# Reshaping a nanobody against a Bacteroidota HMA domain-containing protein

Target (possibly one domain of the protein): MKKLIIASVFLFAFQLNTKCQDTPKGTEKIEIKTSAVCGMCKERLEKEIGFTKGVRKATLNKDTKVFTIYYNPKKTNTEILKQKIAKTGYDADDVKADEKAHDKLPDCCKKGVESHD

Starting nanobody: QVQLVESGGGLVQAGGSLRLSCAASGFTLGLAIVYWYRQAPGKEREWVAAIQVLQGLIEYADSVKGRFTISRDNAKNTVYLQMNSLKPEDTAVYYCYVDLDEDYWGQGTQVTVSA

Predicted structure:
Amino acid sequence: MKKLIIASVFLFAFQLNTKCQDTPKGTEKIEIKTSAVCGMCKERLEKEIGFTKGVRKATLNKDTKVFTIYYNPKKTNTEILKQKIAKTGYDADDVKADEKAHDKLPDCCKKGVESHD
Amino acid sequence: QVQLVESGGGLVQAGGSLRLSCAASGFTLGLAIVYWYRQAPGKEREWVAAIQVLQGLIEYADSVKGRFTISRDNAKNTVYLQMNSLKPEDTAVYYCYVDLDEDYWGQGTQVTVSA
Repeated sequence: MKKLIIASVFLFAFQLNTKCQDTPKGTEKIEIKTSAVCGMCKERLEKEIGFTKGVRKATLNKDTKVFTIYYNPKKTNTEILKQKIAKTGYDADDVKADEKAHDKLPDCCKKGVESHD
Repeated sequence: QVQLVESGGGLVQAGGSLRLSCAASGFTLGLAIVYWYRQAPGKEREWVAAIQVLQGLIEYADSVKGRFTISRDNAKNTVYLQMNSLKPEDTAVYYCYVDLDEDYWGQGTQVTVSA
């Protein structure tokens, strides 16, 4: 009787484990603080980074400005990802935005502008 | 056995439509970025469209925006390219390319658009 219930408990543990495991095998996760300020920034960065070789998911929270990136470490790395964010015109942690790229952004996307929808 | 097979090419008159398929077997496309490229005679291979399969992000080359639509069917492990309002300059061999753990190229499918 108790041994059959143990099998059921393992099925319940499966539900709990799904909350703790959100990274597929062969995938690493990084969170990068950016200077993004608006929904256009979110769309621009998610497309640029989301189509980078080896990137599997790239989600920018425009409120926290944190860019969460899931990637294949065999094909890319965190330095490449930060440099790509910077070349798009946004700060990426301690990597500063490329000045020419930043200057070409719409005014609502430039540093010092308040976040908006 | 790992395979990536394009299909759906053919001869069509200008203004017509074709639907290309890129079907994978031996691996799943679920975490991949899938690209369509094309190569016209005497020209370099050029990018046409891409889909980031997990997140559903889609991008098109400017030359095909509004005419071509990329999509996926995860149950069939297939990515499609719907090509509408075809022009003679769309004539090319169309290739599917998959960025995943390994890189995979299809063998190509010919699209010919007559005036």

The site on the target centred on helical F51, the following loop (K53 to V55) and the strand R56 to A58, with K75 in another loop nearby. Residues are numbered sequentially along each chain, not by an antibody scheme. All structures and outcomes came from comparing computer predictions, and none was measured.

## Step 1: D99N

In the nanobody's CDR3, D99 lay against target K53, hydrogen-bonded to the G54 backbone and formed a salt bridge with K75. The swap brought a large predicted loss, and no reliable pose emerged. Asparagine is similar in shape but neutral, so the charge probably mattered among these lysines.

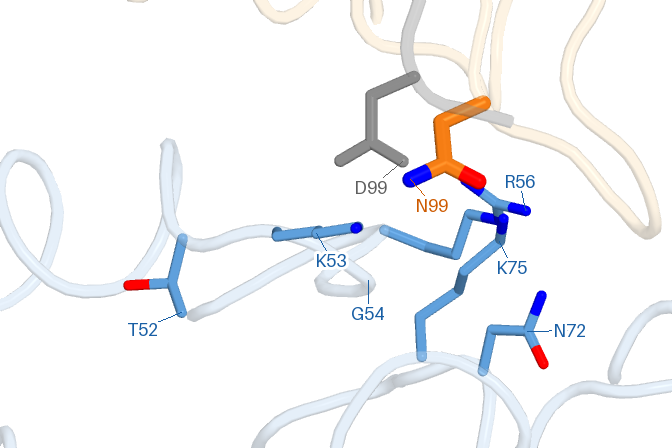
D99N near target K53, G54 and K75, with the old side chain gray, the new one orange and target residues blue. Here and below, any dashes link polar atoms that lie close in one sampled model; the text goes by what most predictions agree on, which may be fewer bonds.

## Step 2: Q55M

Q55 in CDR2 touched target K57 and hydrogen-bonded to the A58 backbone. Predicted binding was stronger, making this the running best. Methionine gave up that bond but nestled against E46, G50, K57 and A58, suggesting that this patch suited a flexible nonpolar chain. Nanobody E59 also gained a salt bridge to K47, while Y35 lost its hydrogen bond to the F51 backbone.

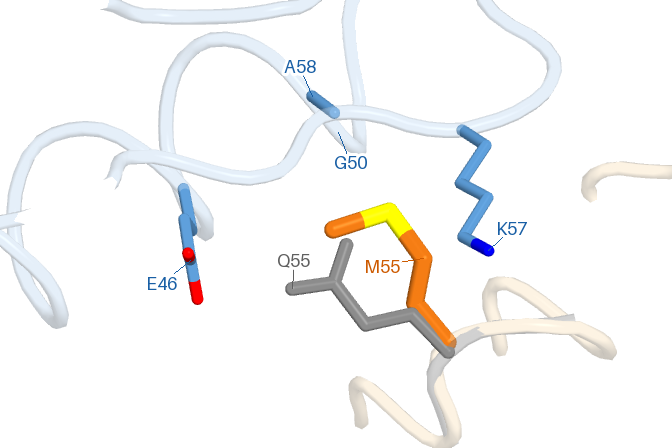
Q55M among target E46, G50, K57 and A58.

## Step 3: I51F/D99P/D101E

Nanobody I51 only grazed target F51, D99 held K53, G54 and K75, and D101 paired with R56. The variant came out far behind in the prediction. E101 kept the salt bridge and the new phenylalanine remained marginal, but P99 made no lasting contact. Losing the aspartate was the likeliest cause, though it was not isolated here.

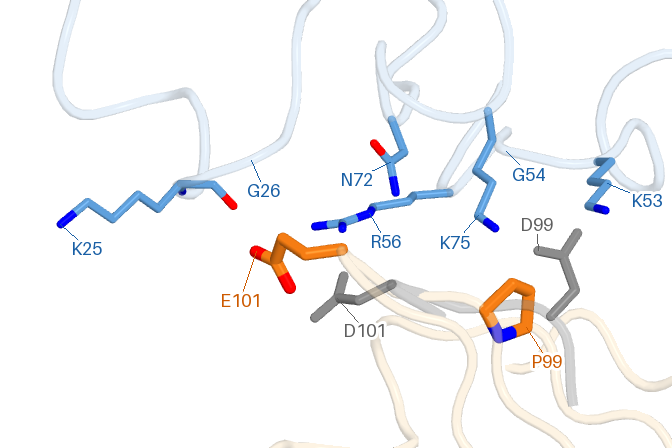
D99P and D101E near target K53, G54, R56 and K75.

## Step 4: A50F/D99K/D103E

A50 in CDR2 rested against target F51, while D99 and D103 both contacted K53 and K75. Predicted binding was much weaker, with no dependable pose. Charge repulsion at 99 and crowding at 50 were both plausible.

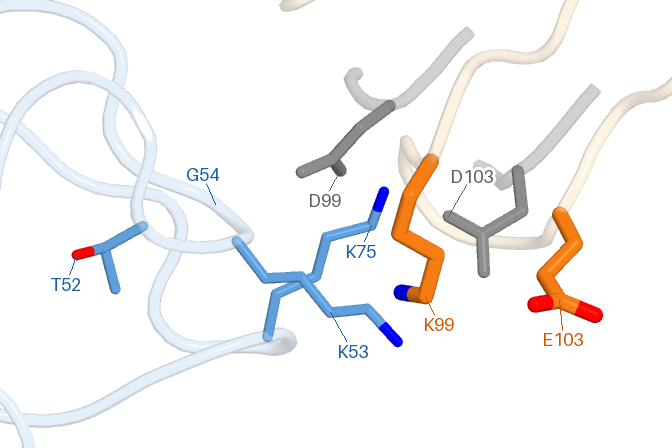
D99K and D103E, overlaid on the earlier pose, near target K53 and K75.

## Step 5: M55F/E59L/D101S

M55 filled the patch beside target A58, and E59 and D101 formed salt bridges with K47 and R56 respectively. The result was a large predicted loss and an uncertain placement. Removing acids or stiffening position 55 could have been responsible.

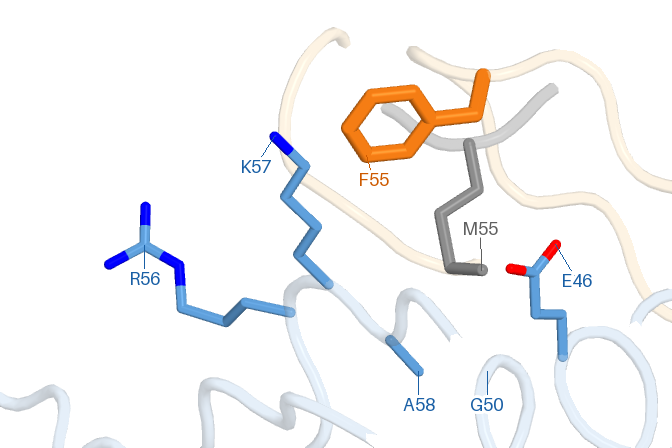
M55F beside target E46, G50, K57 and A58.

## Step 6: L31M/E59F/D103T

L31 in CDR1 touched target R56, E59 met K47 and F51, and D103 paired with K53 and K75. These swaps were predicted to diminish binding sharply, and the model found no convincing pose. Acids facing lysines had again been removed, although no single swap could be blamed.

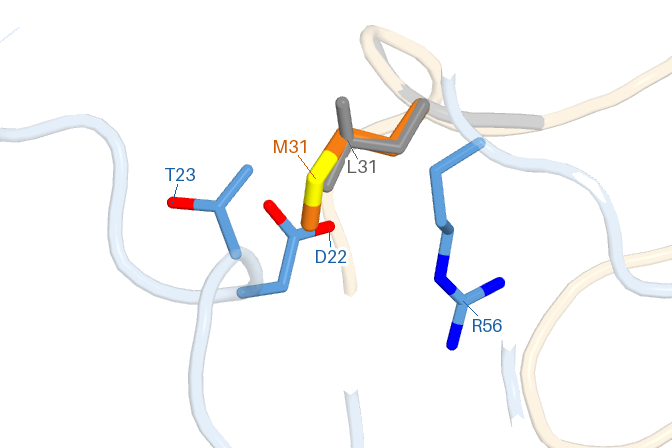
L31M, overlaid on the earlier pose, near target D22, T23 and R56.

## Step 7: I33V

I33 in CDR1 sat against the ring of target F51. Predicted binding was reduced. Valine still reached F51, but contacts shifted elsewhere, and nanobody Q52 lost its hydrogen bond to the V55 backbone. The shorter side chain probably fitted less snugly.

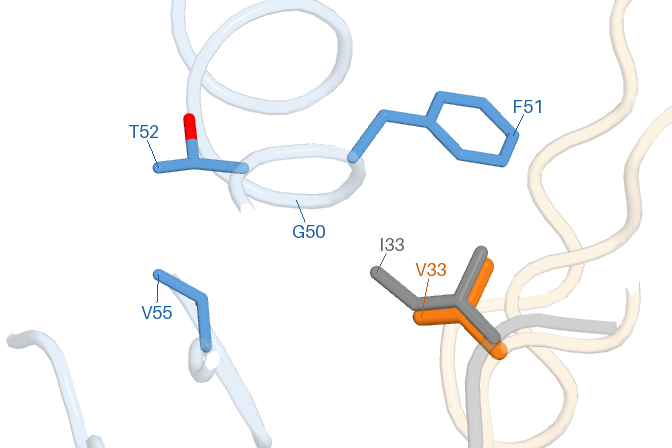
I33V beside target G50, F51, T52 and V55.

## Step 8: I33G

The same isoleucine, touching target F51, was replaced by glycine. This time the predicted loss was large. G33 made no stable contact, and although nanobody Y35 now met F51, L31 and L54 lost R56 and K57 respectively. Together with valine, this suggested that position 33 needed nonpolar bulk.

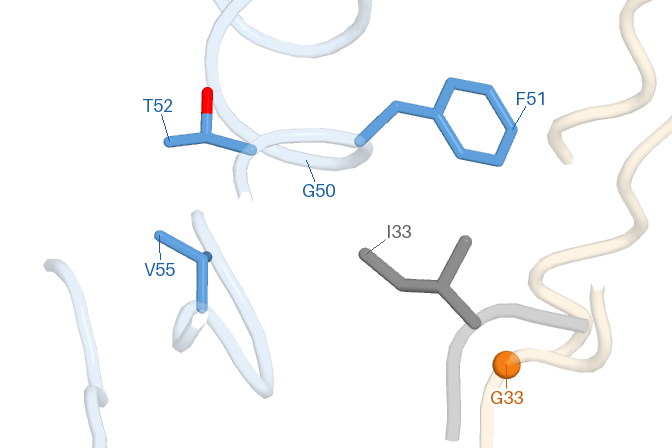
I33G beside target G50, F51, T52 and V55.

## Step 9: E59G

E59 lay against target K47 and F51 and formed a salt bridge with the lysine. The design fell far behind in the prediction. Glycine hardly reached F51 and lost K47 altogether, so the charge, the side-chain contact or both apparently mattered.

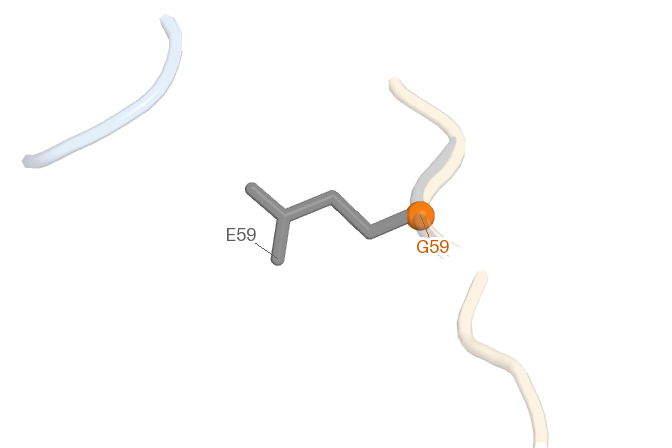
E59G, with no target residue close enough to be drawn.

## Step 10: I33L/Y35F/L54N

I33 contacted target F51, Y35 only brushed it, and L54 in CDR2 leaned on K57. Predicted binding was improved, and all three swaps entered the running best. L33 kept F51, F35 stayed peripheral, and N54 hydrogen-bonded to the R56 backbone. Nanobody D99 took over the R56 salt bridge from D101, and L31 left R56. The new polar contacts may have helped, but the credit could not be divided.

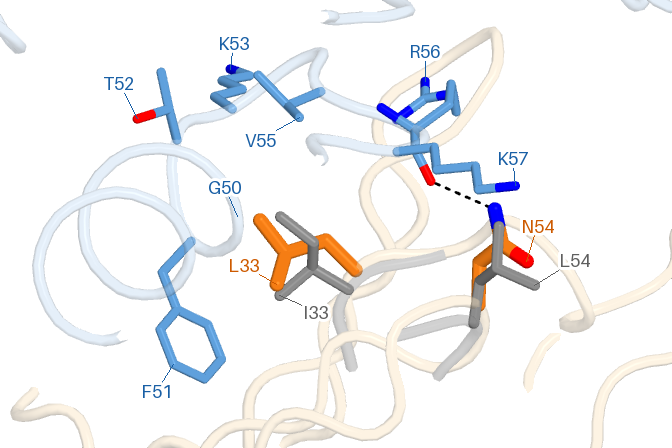
I33L and L54N near target F51, R56 and K57.

## Step 11: L31S/L57Y/D103T

L31 now touched target P24, L57 in CDR2 lay against F51, and D103 paired with K75. Predicted binding was far weaker. S31 met R56, and Y57 spread over E43, E46, K47 and F51, hydrogen-bonding to E46. However, T103 scarcely reached K75, and nanobody D99 lost its bonds to G54 and R56. The wider helix contact seemingly could not offset the disruption around CDR3.

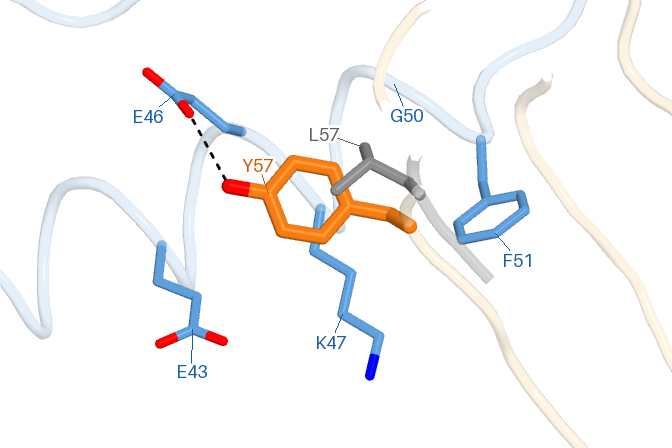
L57Y alongside target E43, E46, K47 and F51.

## Step 12: A50L

A50 presented its methyl group to target F51. Leucine was predicted to diminish binding greatly, and left no trustworthy pose. There was probably little room beside the ring, which would also fit the result with phenylalanine in step 4.

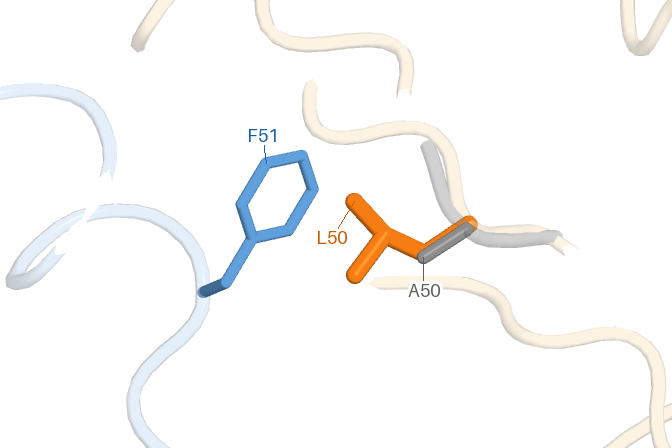
A50L, overlaid on the earlier pose, beside target F51.

## Step 13: L31Y/F35L/E59D

L31 touched target P24, F35 skimmed F51, and E59 contacted F51 and paired with K47. The variant came out ahead in the prediction and became the running best. Y31 lay across D22, T23, P24 and R56, D59 kept the salt bridge and the F51 contact, and L35 had no persistent partner. Nanobody N54 traded its R56 backbone bond for contact with K57. The tyrosine's broad surface was a plausible, unproven source of the gain.

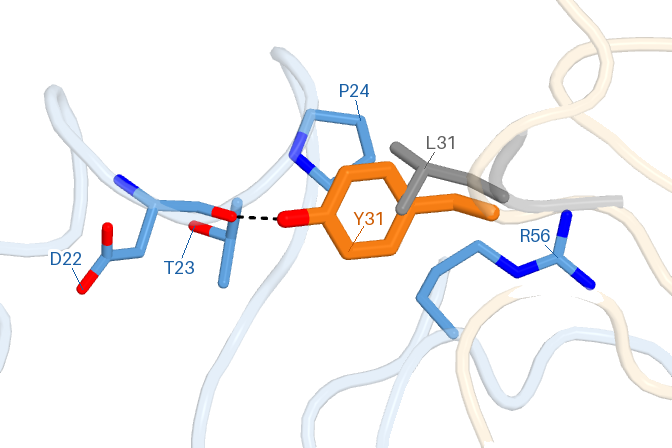
L31Y against target D22, T23, P24 and R56.

## Step 14: Y31D

Y31 spanned target D22 to P24 and R56. Aspartate produced a large predicted loss. It formed a salt bridge with R56 but let go of the loop, and nanobody Q52 lost its bond to the R56 backbone. A broad contact seemed to be worth more here than another charge pair.

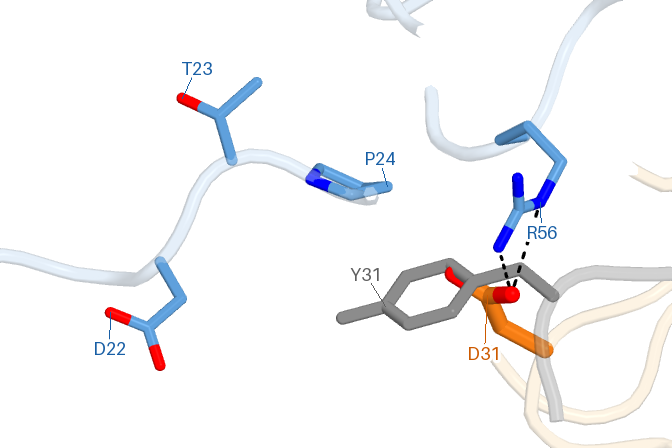
Y31D near target D22, T23, P24 and R56.

## Step 15: I51T/D99K/L100K

Nanobody I51 grazed target F51, D99 engaged K53, G54, R56 and K75, and L100 used its backbone to hydrogen-bond to R56 and N72. Predicted binding was greatly reduced, with no credible pose. The added lysines were probably repelled by this basic patch, though the swaps were not separated.

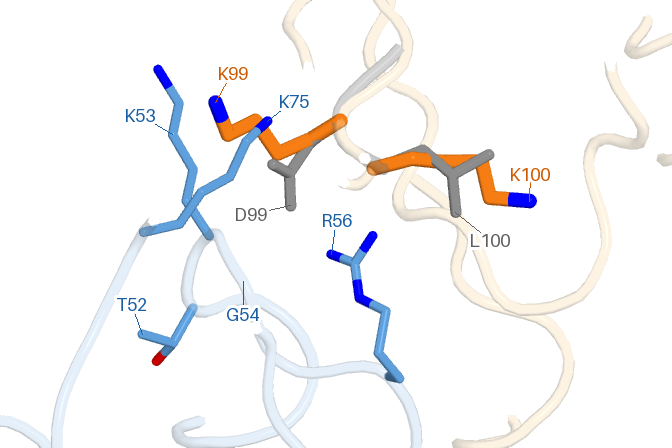
D99K and L100K, overlaid on the earlier pose, near target K53, R56 and K75.

## Step 16: D99G

D99 formed salt bridges with target R56 and K75, besides contacting K53 and G54. Predicted binding was much weaker with glycine, which held no steady contact. Nanobody D101 picked up a salt bridge to R56, apparently a poor substitute. As in step 1, the carboxylate at 99 seemed hard to replace.

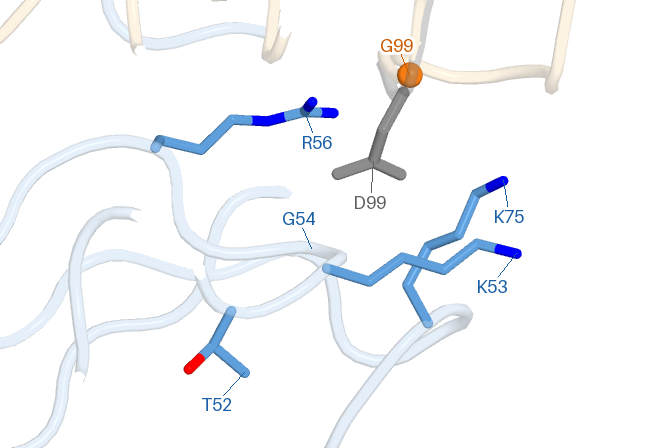
D99G near target K53, G54, R56 and K75.

## What the target wants

The best design came from step 13 and carried L31Y/I33L/Y35L/L54N/Q55M/E59D. It finished far ahead of the start in the prediction, with a confidently modelled interface.

Final nanobody: QVQLVESGGGLVQAGGSLRLSCAASGFTLGYALVLWYRQAPGKEREWVAAIQVNMGLIDYADSVKGRFTISRDNAKNTVYLQMNSLKPEDTAVYYCYVDLDEDYWGQGTQVTVSA

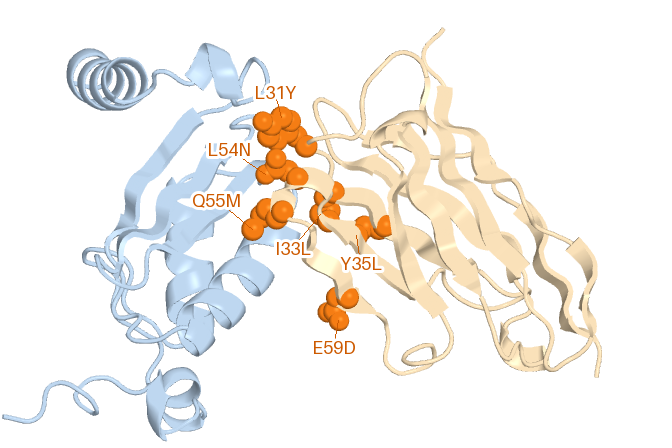
The final complex, with the target pale blue, the nanobody pale orange and side chains that differ from the start as orange spheres.

The predictions favored acids facing the target's basic residues: aspartate at nanobody position 99 for K53, R56 and K75, and aspartate or glutamate at 59 for K47. D103 also paired with K75, but was never changed alone.

Around target F51, they favored leucine or isoleucine at 33 and a small alanine at 50, with L57 alongside. Methionine suited position 55, between helix and strand, and tyrosine suited 31, across D22 to P24 and R56. Q52, never varied, hydrogen-bonded to the backbone of V55 and R56, while position 35 tolerated losing its aromatic ring.

The predictions argued against removing the charge at 99, shrinking 33, enlarging 50, or placing glycine at 59 or aspartate at 31.